# Editing a nanobody against NapD

The target is the NapD protein from Planctomycetota.

Target sequence: MPTSGLVITFESEISDRDELLRLLRADPMITVGVVQDNKCAIVLESDSKQQDREYWEWIRSLAGVADLQVAFIGFEEGPESEPPA

Starting nanobody, numbered sequentially along the chain: QVQLQESGGGLVQPGGSLRLSCAASGSISSIFETGWYRQAPGKQRELVAAIFNSGSTLYADSVKGRFTISRDNAKNTVYLQMNSLKPEDTAVYYCTAIYPREPPRYWGQGTQVTVSS

The two are predicted to dock like this:
């Protein structure tokens, strides 16, 4: 199962982000790490490389998200990693 | 998958109000996020407001306190109540939707809102 370490950058024009953080914390595939300023570190666990990429694109497109940077990619017992988008 | 149709735009004086509606061709109860973006001439499209399947809402700082997003799942419709309108709110307003954990984002055709004294 792929595991990605991601850094979300929130839009600066949306200073009250409590609801968006709540949504991220509620997602069972997402573990929220450090939140500082307009950035949020997460770990994403998905079922496949294709779902991981779709999940990245989906997170990048959510309201309030300005950018998504892939910090690392790991595969539990798997041989492959996905390049950053 | 979903088709979105905006209505309710128009010309209004500063301080006035408008209510935008967005009718969806399918059930919005299965959609993760619906909302409104806007684009003024020569500017980037920007988020105005979003409402999530949880009922939680998100607003751009520039509209918070003046605009209210809501939805009616029985009518498959999303609303944007815009009060205390300012000339800088002039833009084409687009209704959008995204499904859970799947791209792409879906867009309506847009409706013009013009705030002019």
């Amino acid at each position: 199962m792929p595991t990605s370490g991601l850094v979300i950058t929130f839009e600066s024009e949306i200073s009250d982000r409590d609801e968006l953080l709540r949504l991220l914390r509620a997602d069972p595939m997402i573990t929220v790490g450090v939140v500082q300023d307009n950035k949020c570190a997460i770990v994403l666990e998905s079922d496949s490389k294709q779902q991981d990429r779709e999940y990245w694109e989906w997170i990048r497109s959510l309201a309030g998200v300005a950018d998504l940077q892939v910090a690392f990619i790991g595969f539990e017992e798997g041989p492959e990693s996905e390049p950053p988008a | 998958q979903v088709q979105l149709q905006e209505s309710g735009g128009g010309l209004v004086q500063p301080g006035g109000s408008l209510r935008l509606s967005c009718a969806a061709s399918g059930s919005i109860s299965s959609i993760f996020e619906t909302g409104w973006y806007r684009q003024a001439p020569g500017k980037q499209r920007e988020l105005v407001a979003a409402i999530f399947n949880s009922g939680s809402t998100l607003y751009a700082d520039s509209v918070k306190g003046r605009f209210t997003i809501s939805r009616d799942n029985a009518k498959n419709t999303v609303y944007l109540q815009m009060n205390s309108l300012k000339p800088e709110d002039t833009a084409v307003y687009y209704c959008t939707a995204i499904y859970p954990r799947e791209p792409p984002r879906y867009w309506g055709q847009g409706t013009q809102v013009t705030v002019s004294s």

Every structure and every effect on binding described here is a computer prediction, not a measurement.

## Trial 1: Ala50Pro, Phe52Ala, Pro100Ser

The nanobody receives proline in place of Ala50 and alanine in place of Phe52 in CDR2, plus serine in place of Pro100 in CDR3. Predicted binding is far weaker than for the starting design, which remains the current lead.

The variant cannot be placed reliably on the target. Phe52 rests against target Leu23, while Ala50 and Pro100 only graze the surface. Losing the ring may leave a hydrophobic gap, and proline may distort the backbone, but these effects cannot be separated.

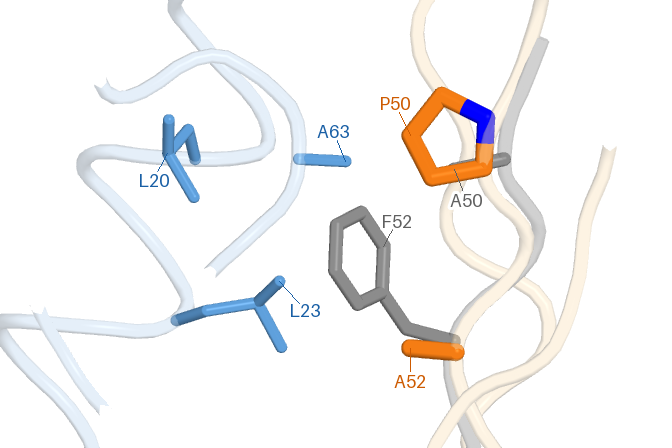
Phe52Ala and Ala50Pro, overlaid on the earlier pose near target Leu20, Leu23 and Ala63, with old side chains gray, new ones orange and target residues blue. Each close-up shows one of several predicted models, with close polar atoms joined by dashes; some don't hold up in repeat predictions, and the text doesn't count them.

## Trial 2: Phe32Met, Glu102Ile

With methionine in place of Phe32 in CDR1 and isoleucine in place of Glu102 in CDR3, the variant is predicted to perform worse than the current lead.

Phe32 spans target Leu23, Trp58 and Leu62. Methionine misses Leu62, and the binder's Glu33 stops nestling against target Ala63. Position 102 skims target Trp58 either way. A flexible chain probably fills this hydrophobic patch less well than a ring.

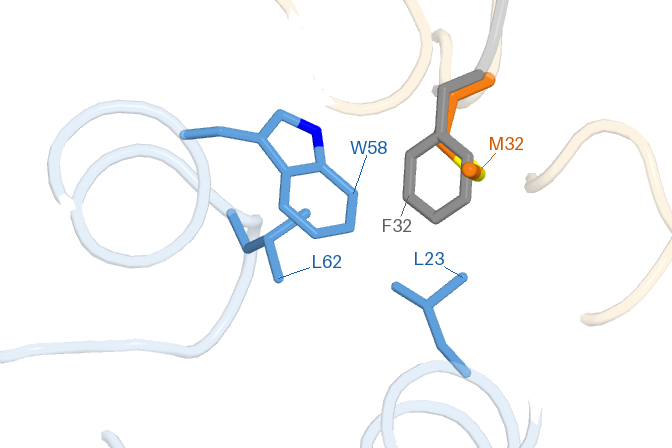
Phe32Met beside target Leu23, Trp58 and Leu62.

## Trial 3: Thr57His, Leu58Tyr

If CDR2 takes histidine in place of Thr57 and tyrosine in place of Leu58, the current lead is expected to be much the better binder.

No dependable pose emerges. Thr57 only brushes target Glu19, but Leu58 sits against target Ile14 and Ala63, where a larger, hydroxyl-bearing ring may not fit.

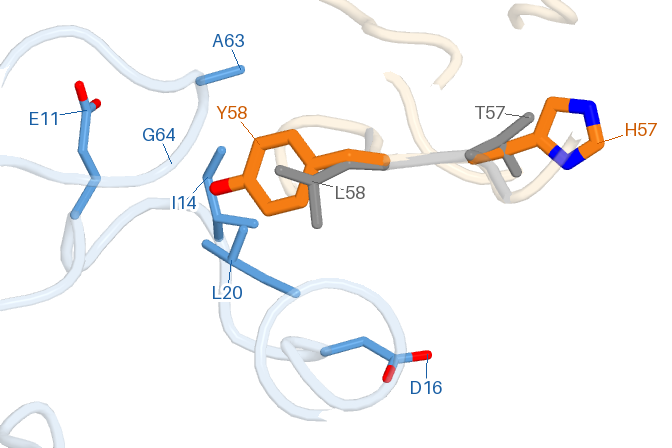
Leu58Tyr and Thr57His, overlaid on the earlier pose near target Ile14, Leu20 and Ala63.

## Trial 4: Ser56Gly, Tyr59Phe, Pro100Asp

Modelling glycine in place of Ser56, phenylalanine in place of Tyr59 and aspartate in place of Pro100 suggests better binding. This variant becomes the current lead.

Position 56 gives up its hydrogen bond to target Glu19, but the binder's Ser54 forms one instead, and Phe52 now leans on Glu19 too. Glycine may let CDR2 settle differently. Phe59 stays marginal and Asp100 makes no lasting contact. The gain comes despite CDR3 losing hydrogen bonds from Tyr99 to target Trp58 and from Arg101 to target Tyr55, and no single edit can claim it.

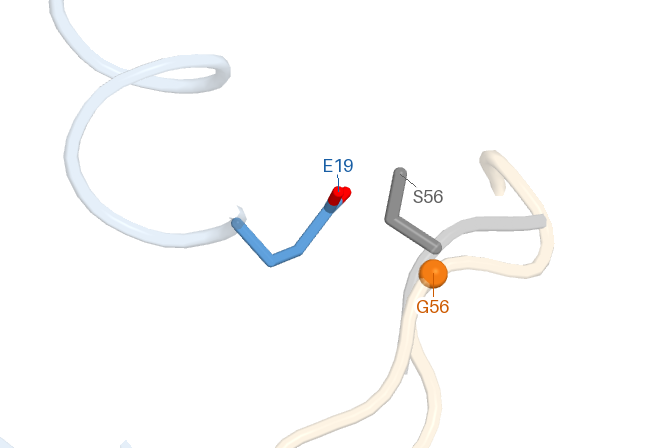
Ser56Gly beside target Glu19.

## Trial 5: Gly56Asn, Arg105Lys

With asparagine in place of Gly56 and lysine in place of Arg105, predicted binding strength is far lower than for the current lead.

In the lead, Gly56 lies at the edge of target Glu19, and Arg105 in CDR3 hydrogen-bonds to the backbone of target Ser61. The variant has no trustworthy pose, so contacts cannot show which edit is responsible.

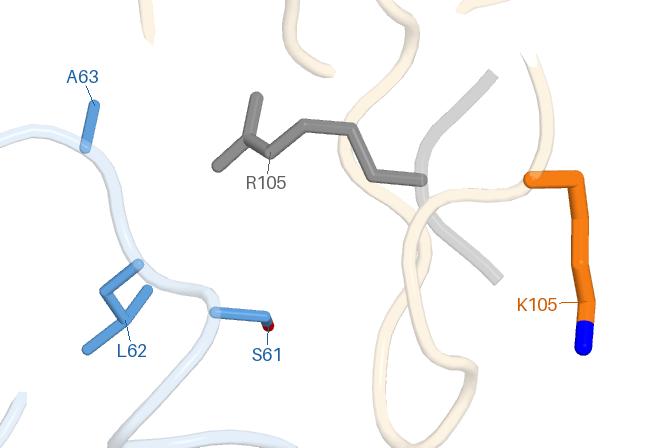
Arg105Lys, overlaid on the earlier pose near target Ser61, Leu62 and Ala63.

## Trial 6: Phe52Tyr, Gly56Ala

Given tyrosine in place of Phe52 and alanine in place of Gly56, the nanobody is expected to perform worse than the current lead.

Tyr52 keeps target Leu23, trades Glu19 for Leu20 and hydrogen-bonds to the backbone of Ala63. Ala56 presses on target Glu19, which exchanges its hydrogen bond with the binder's Ser54 for one with the Thr57 backbone. The binder's Arg101 also regains its bond to target Tyr55. The new bonds may not repay the rearrangement of CDR2.

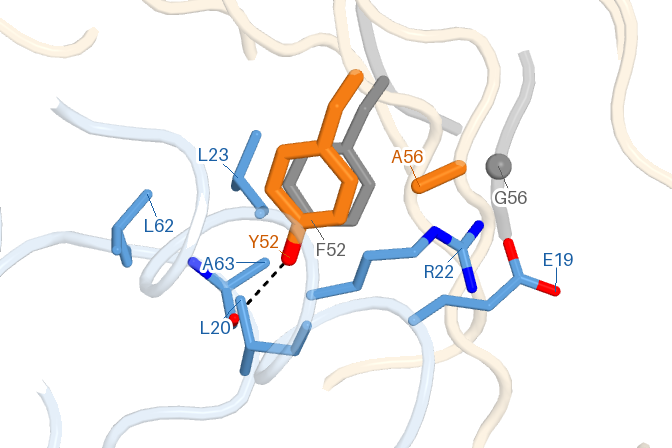
Phe52Tyr and Gly56Ala near target Glu19, Leu20, Leu23 and Ala63.

## Trial 7: Phe52Trp, Ser54Tyr, Ile98Thr

Putting tryptophan in place of Phe52, tyrosine in place of Ser54 and threonine in place of Ile98 should, by prediction, leave the current lead far ahead.

The binding position becomes uncertain. Two bulkier side chains may crowd the target helix bearing Glu19 and Leu23, displacing Ser54's hydrogen bond. In CDR3, threonine offers less nonpolar surface where Ile98 meets target Ser61.

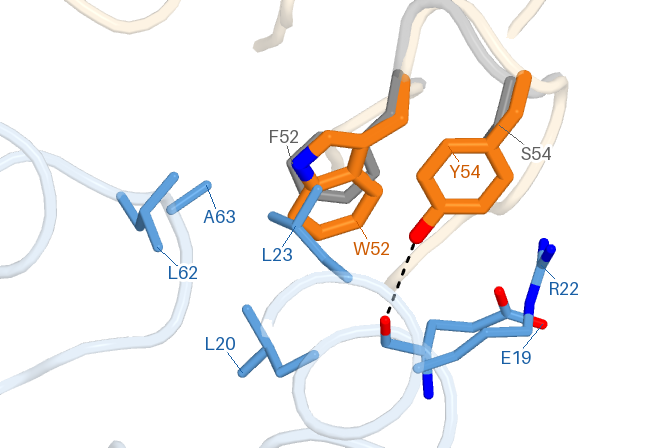
Phe52Trp and Ser54Tyr near target Glu19, Leu20, Arg22 and Leu23.

## Trial 8: Leu58Ile, Glu102Arg

Calculations with isoleucine in place of Leu58 and arginine in place of Glu102 point to better binding, and both edits enter the current lead.

Ile58 keeps target Leu20 and Ala63 but releases Ile14. The binder's Phe52 gains target Leu20, and Pro103 gains target Glu57. Arg102 merely grazes target Trp58, though positive charge may suit the acidic Glu54 and Glu57 on that helix. Either edit could account for the gain.

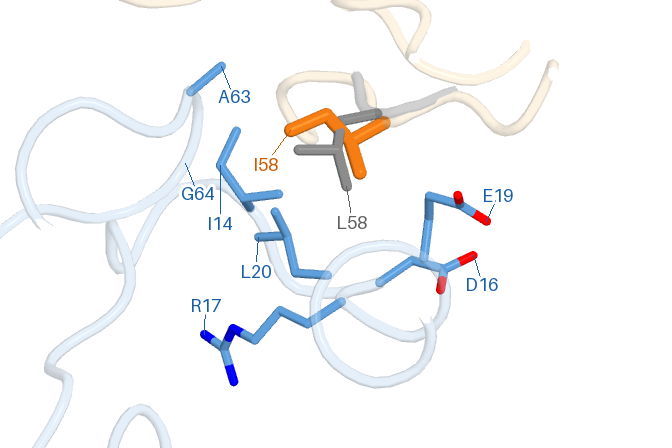
Leu58Ile near target Ile14, Leu20 and Ala63.

## Trial 9: Phe52Met

With methionine in place of Phe52 alone, modelled binding is far weaker than for the current lead.

The ring covers target Glu19, Leu20 and Leu23, whereas methionine hardly reaches Leu20. The binder's Phe32 also loses target Leu62, although Pro103 gains target Trp58. Hydrophobicity alone seems insufficient here: the flat ring's shape probably matters.

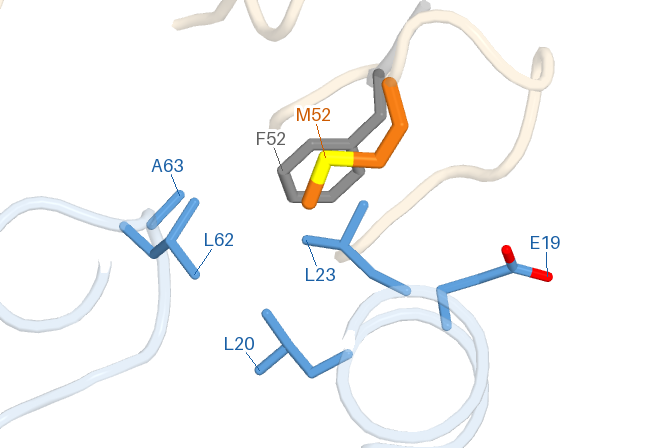
Phe52Met near target Glu19, Leu20, Leu23 and Leu62.

## Trial 10: Phe52Tyr, Gly56Leu

A variant with tyrosine in place of Phe52 and leucine in place of Gly56 is predicted to perform much worse than the current lead.

It finds no convincing pose. Tyr52 still allowed one alongside Ala56, on an earlier lead, so leucine may be too bulky beside target Glu19. Asparagine's showing at position 56 fits that reading.

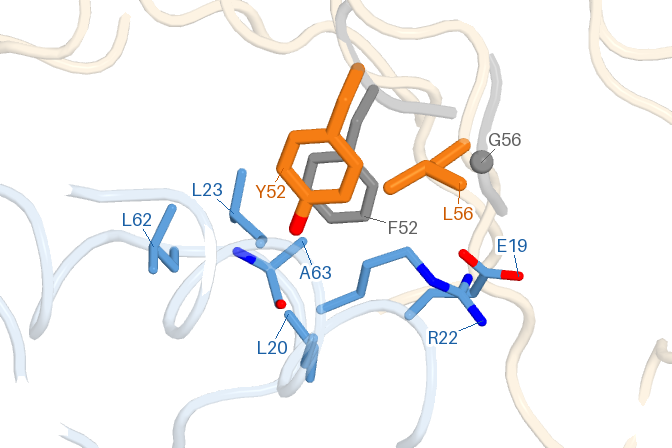
Phe52Tyr and Gly56Leu near target Glu19, Leu20 and Leu23.

## Trial 11: Phe32Val

If the only edit is valine in place of Phe32, the current lead is expected to bind far better than the variant.

Like methionine, valine reaches target Leu23 and Trp58 but not Leu62. In the binder's framework, Leu47 loses target Ile14 and Asp61 loses contacts with target Ser15, while Pro103 in CDR3 gains target Glu54. The smaller side chain may let the whole nanobody shift.

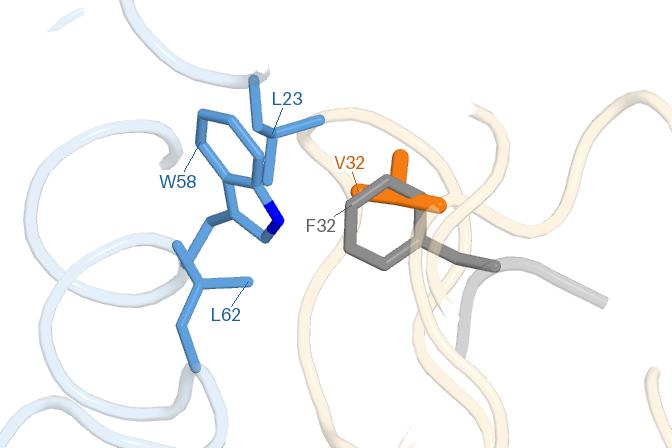
Phe32Val beside target Leu23, Trp58 and Leu62.

## Trial 12: Arg105Lys

Modelling lysine in place of Arg105 by itself indicates better binding, making this variant the current lead.

Lysine keeps the hydrogen bond to the backbone of target Ser61 and also lies against that residue. The binder's Ile98 gains target Trp58, and Pro103 gains target Glu54. A slimmer cation may let CDR3 sit closer. This casts suspicion on Asn56 in trial 5, though the background differs.

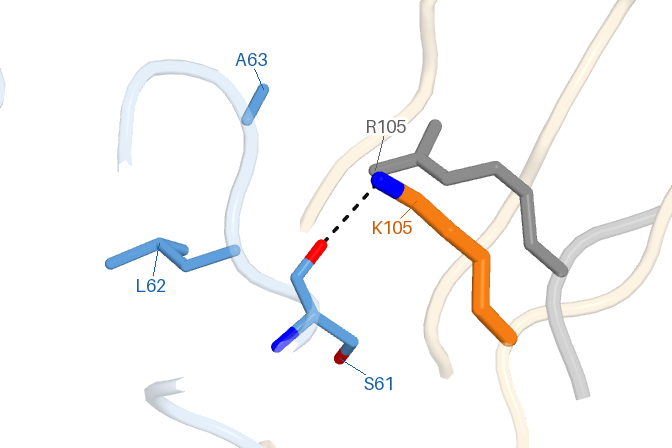
Arg105Lys near target Ser61, Leu62 and Ala63.

## Trial 13: Phe32Arg, Ile98Thr

With arginine in place of Phe32 and threonine in place of Ile98, computed binding strength falls far below that of the current lead.

Arg32 loses target Leu23 and only brushes Trp58. Thr98 keeps neither of isoleucine's contacts, target Trp58 and Ser61. The binder's Arg101 gains contact with target Tyr55, but this largely hydrophobic surface seems poorly served by the two more polar side chains.

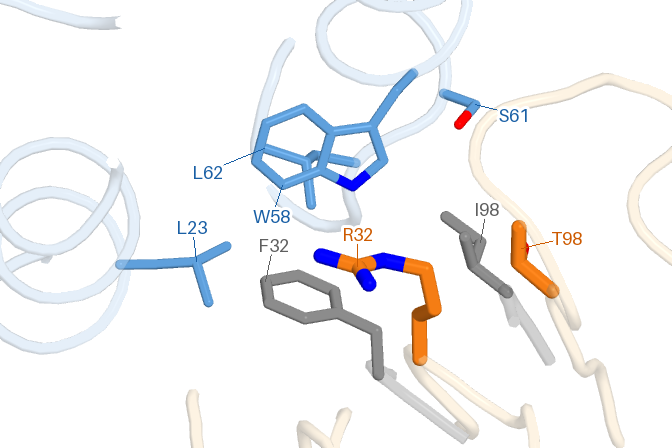
Phe32Arg and Ile98Thr near target Leu23, Trp58, Ser61 and Leu62.

## Trial 14: Thr34Ile, Pro104Gly

Carrying isoleucine in place of Thr34 in CDR1 and glycine in place of Pro104 in CDR3, the variant is predicted to outperform the current lead, and replaces it.

Position 34 has no persistent target contact before or after, and Gly104 only skims target Ser61. The binder's Ile98 trades target Trp58 for Leu62, while Arg101 settles against target Tyr55. The benefit may be indirect, through loop shape; the contacts do not establish its cause.

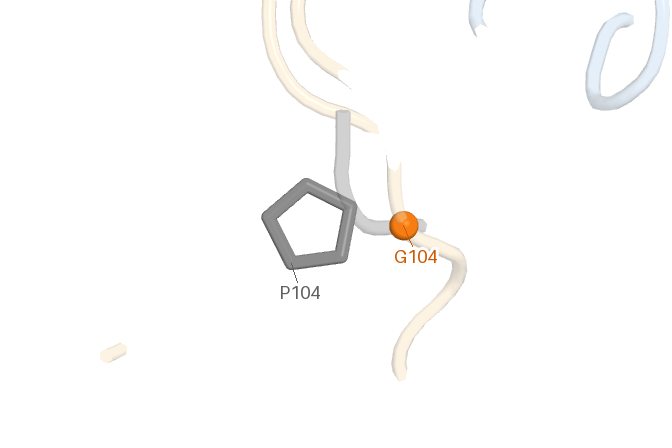
Pro104Gly, with no target residue close enough to be drawn.

## Trial 15: Phe52Trp, Arg101Gly

Should the nanobody take tryptophan in place of Phe52 and glycine in place of Arg101, the current lead is predicted to remain much the stronger binder.

No reliable complex emerges. Glycine removes a salt bridge to target Asp27 and contacts with Tyr55 and Trp58, while tryptophan may overfill the site at target Glu19, Leu20 and Leu23. Either could be costly.

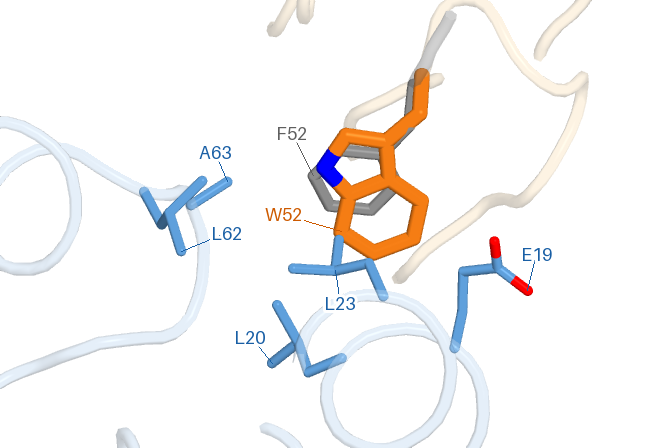
Phe52Trp, overlaid on the earlier pose near target Glu19, Leu20 and Leu23.

## Trial 16: Ser54Lys, Asp100Ile

Calculations with lysine in place of Ser54 and isoleucine in place of Asp100 suggest far poorer binding than for the current lead.

The pose is unresolved. Ser54 hydrogen-bonds to target Glu19, while Asp100 scarcely meets target Trp58. Lysine complements glutamate in charge, but may be too long here or be repelled by target Arg22; the isoleucine could also be responsible.

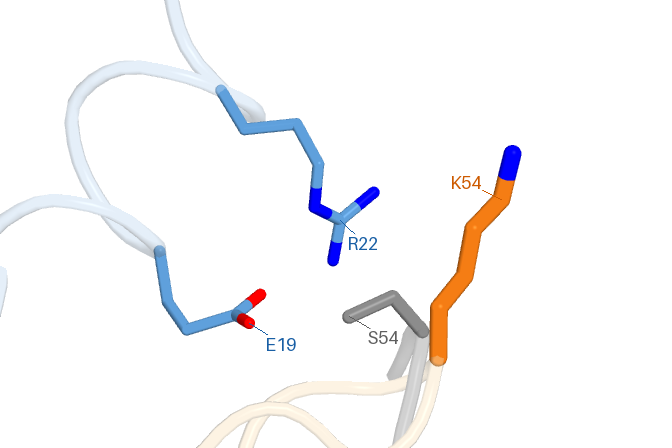
Ser54Lys near target Glu19 and Arg22.

## The resulting design

The best design comes from trial 14 and is predicted to bind far better than the start, with a confidently modelled interface. It carries Thr34Ile, Ser56Gly, Leu58Ile, Tyr59Phe, Pro100Asp, Glu102Arg, Pro104Gly and Arg105Lys.

Final sequence: QVQLQESGGGLVQPGGSLRLSCAASGSISSIFEIGWYRQAPGKQRELVAAIFNSGGTIFADSVKGRFTISRDNAKNTVYLQMNSLKPEDTAVYYCTAIYDRRPGKYWGQGTQVTVSS

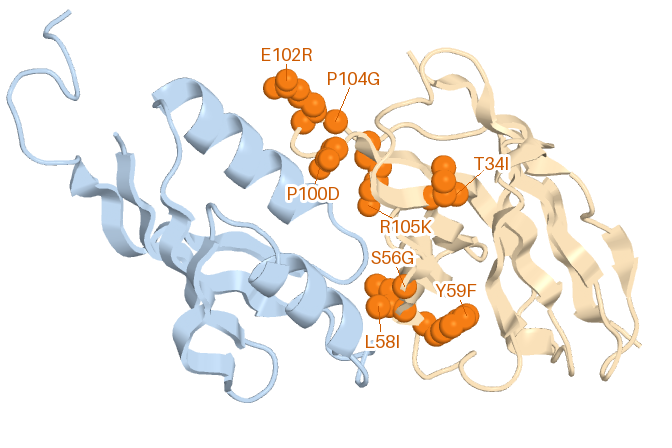
The whole final complex, with the target pale blue, the binder pale orange and side chains that differ from the start as orange spheres.

## What NapD wants from a binder

The predictions favor phenylalanine at binder positions 32 and 52, the first covering target Leu23, Trp58 and Leu62, the second Glu19, Leu20 and Leu23. Aliphatic side chains extend this core: Ile58 against target Leu20 and Ala63, and Ile98 against Ser61 and Leu62. Beside target Glu19, small residues fare best, with the binder's Ser54 supplying a hydrogen bond and Gly56 leaving room.

Positive charge appears to suit CDR3. In the final model, Arg101 forms a salt bridge with target Asp27, Arg102 forms one with Glu54, and Lys105 bonds to the Ser61 backbone. Several contacts come from binder positions never edited: Glu33 with target Ala63, Leu47 with Ile14 and Ala63, Asp61 with Glu13 through Ser15, Lys64 with Asp16, Tyr99 with Trp58, and Pro103 with Glu54 and Glu57.

The predictions argue most directly against replacing either phenylalanine. More tentatively, since these edits came with others, they disfavor bulk at binder positions 54 and 56, tyrosine at 58, threonine at 98 and removing Arg101.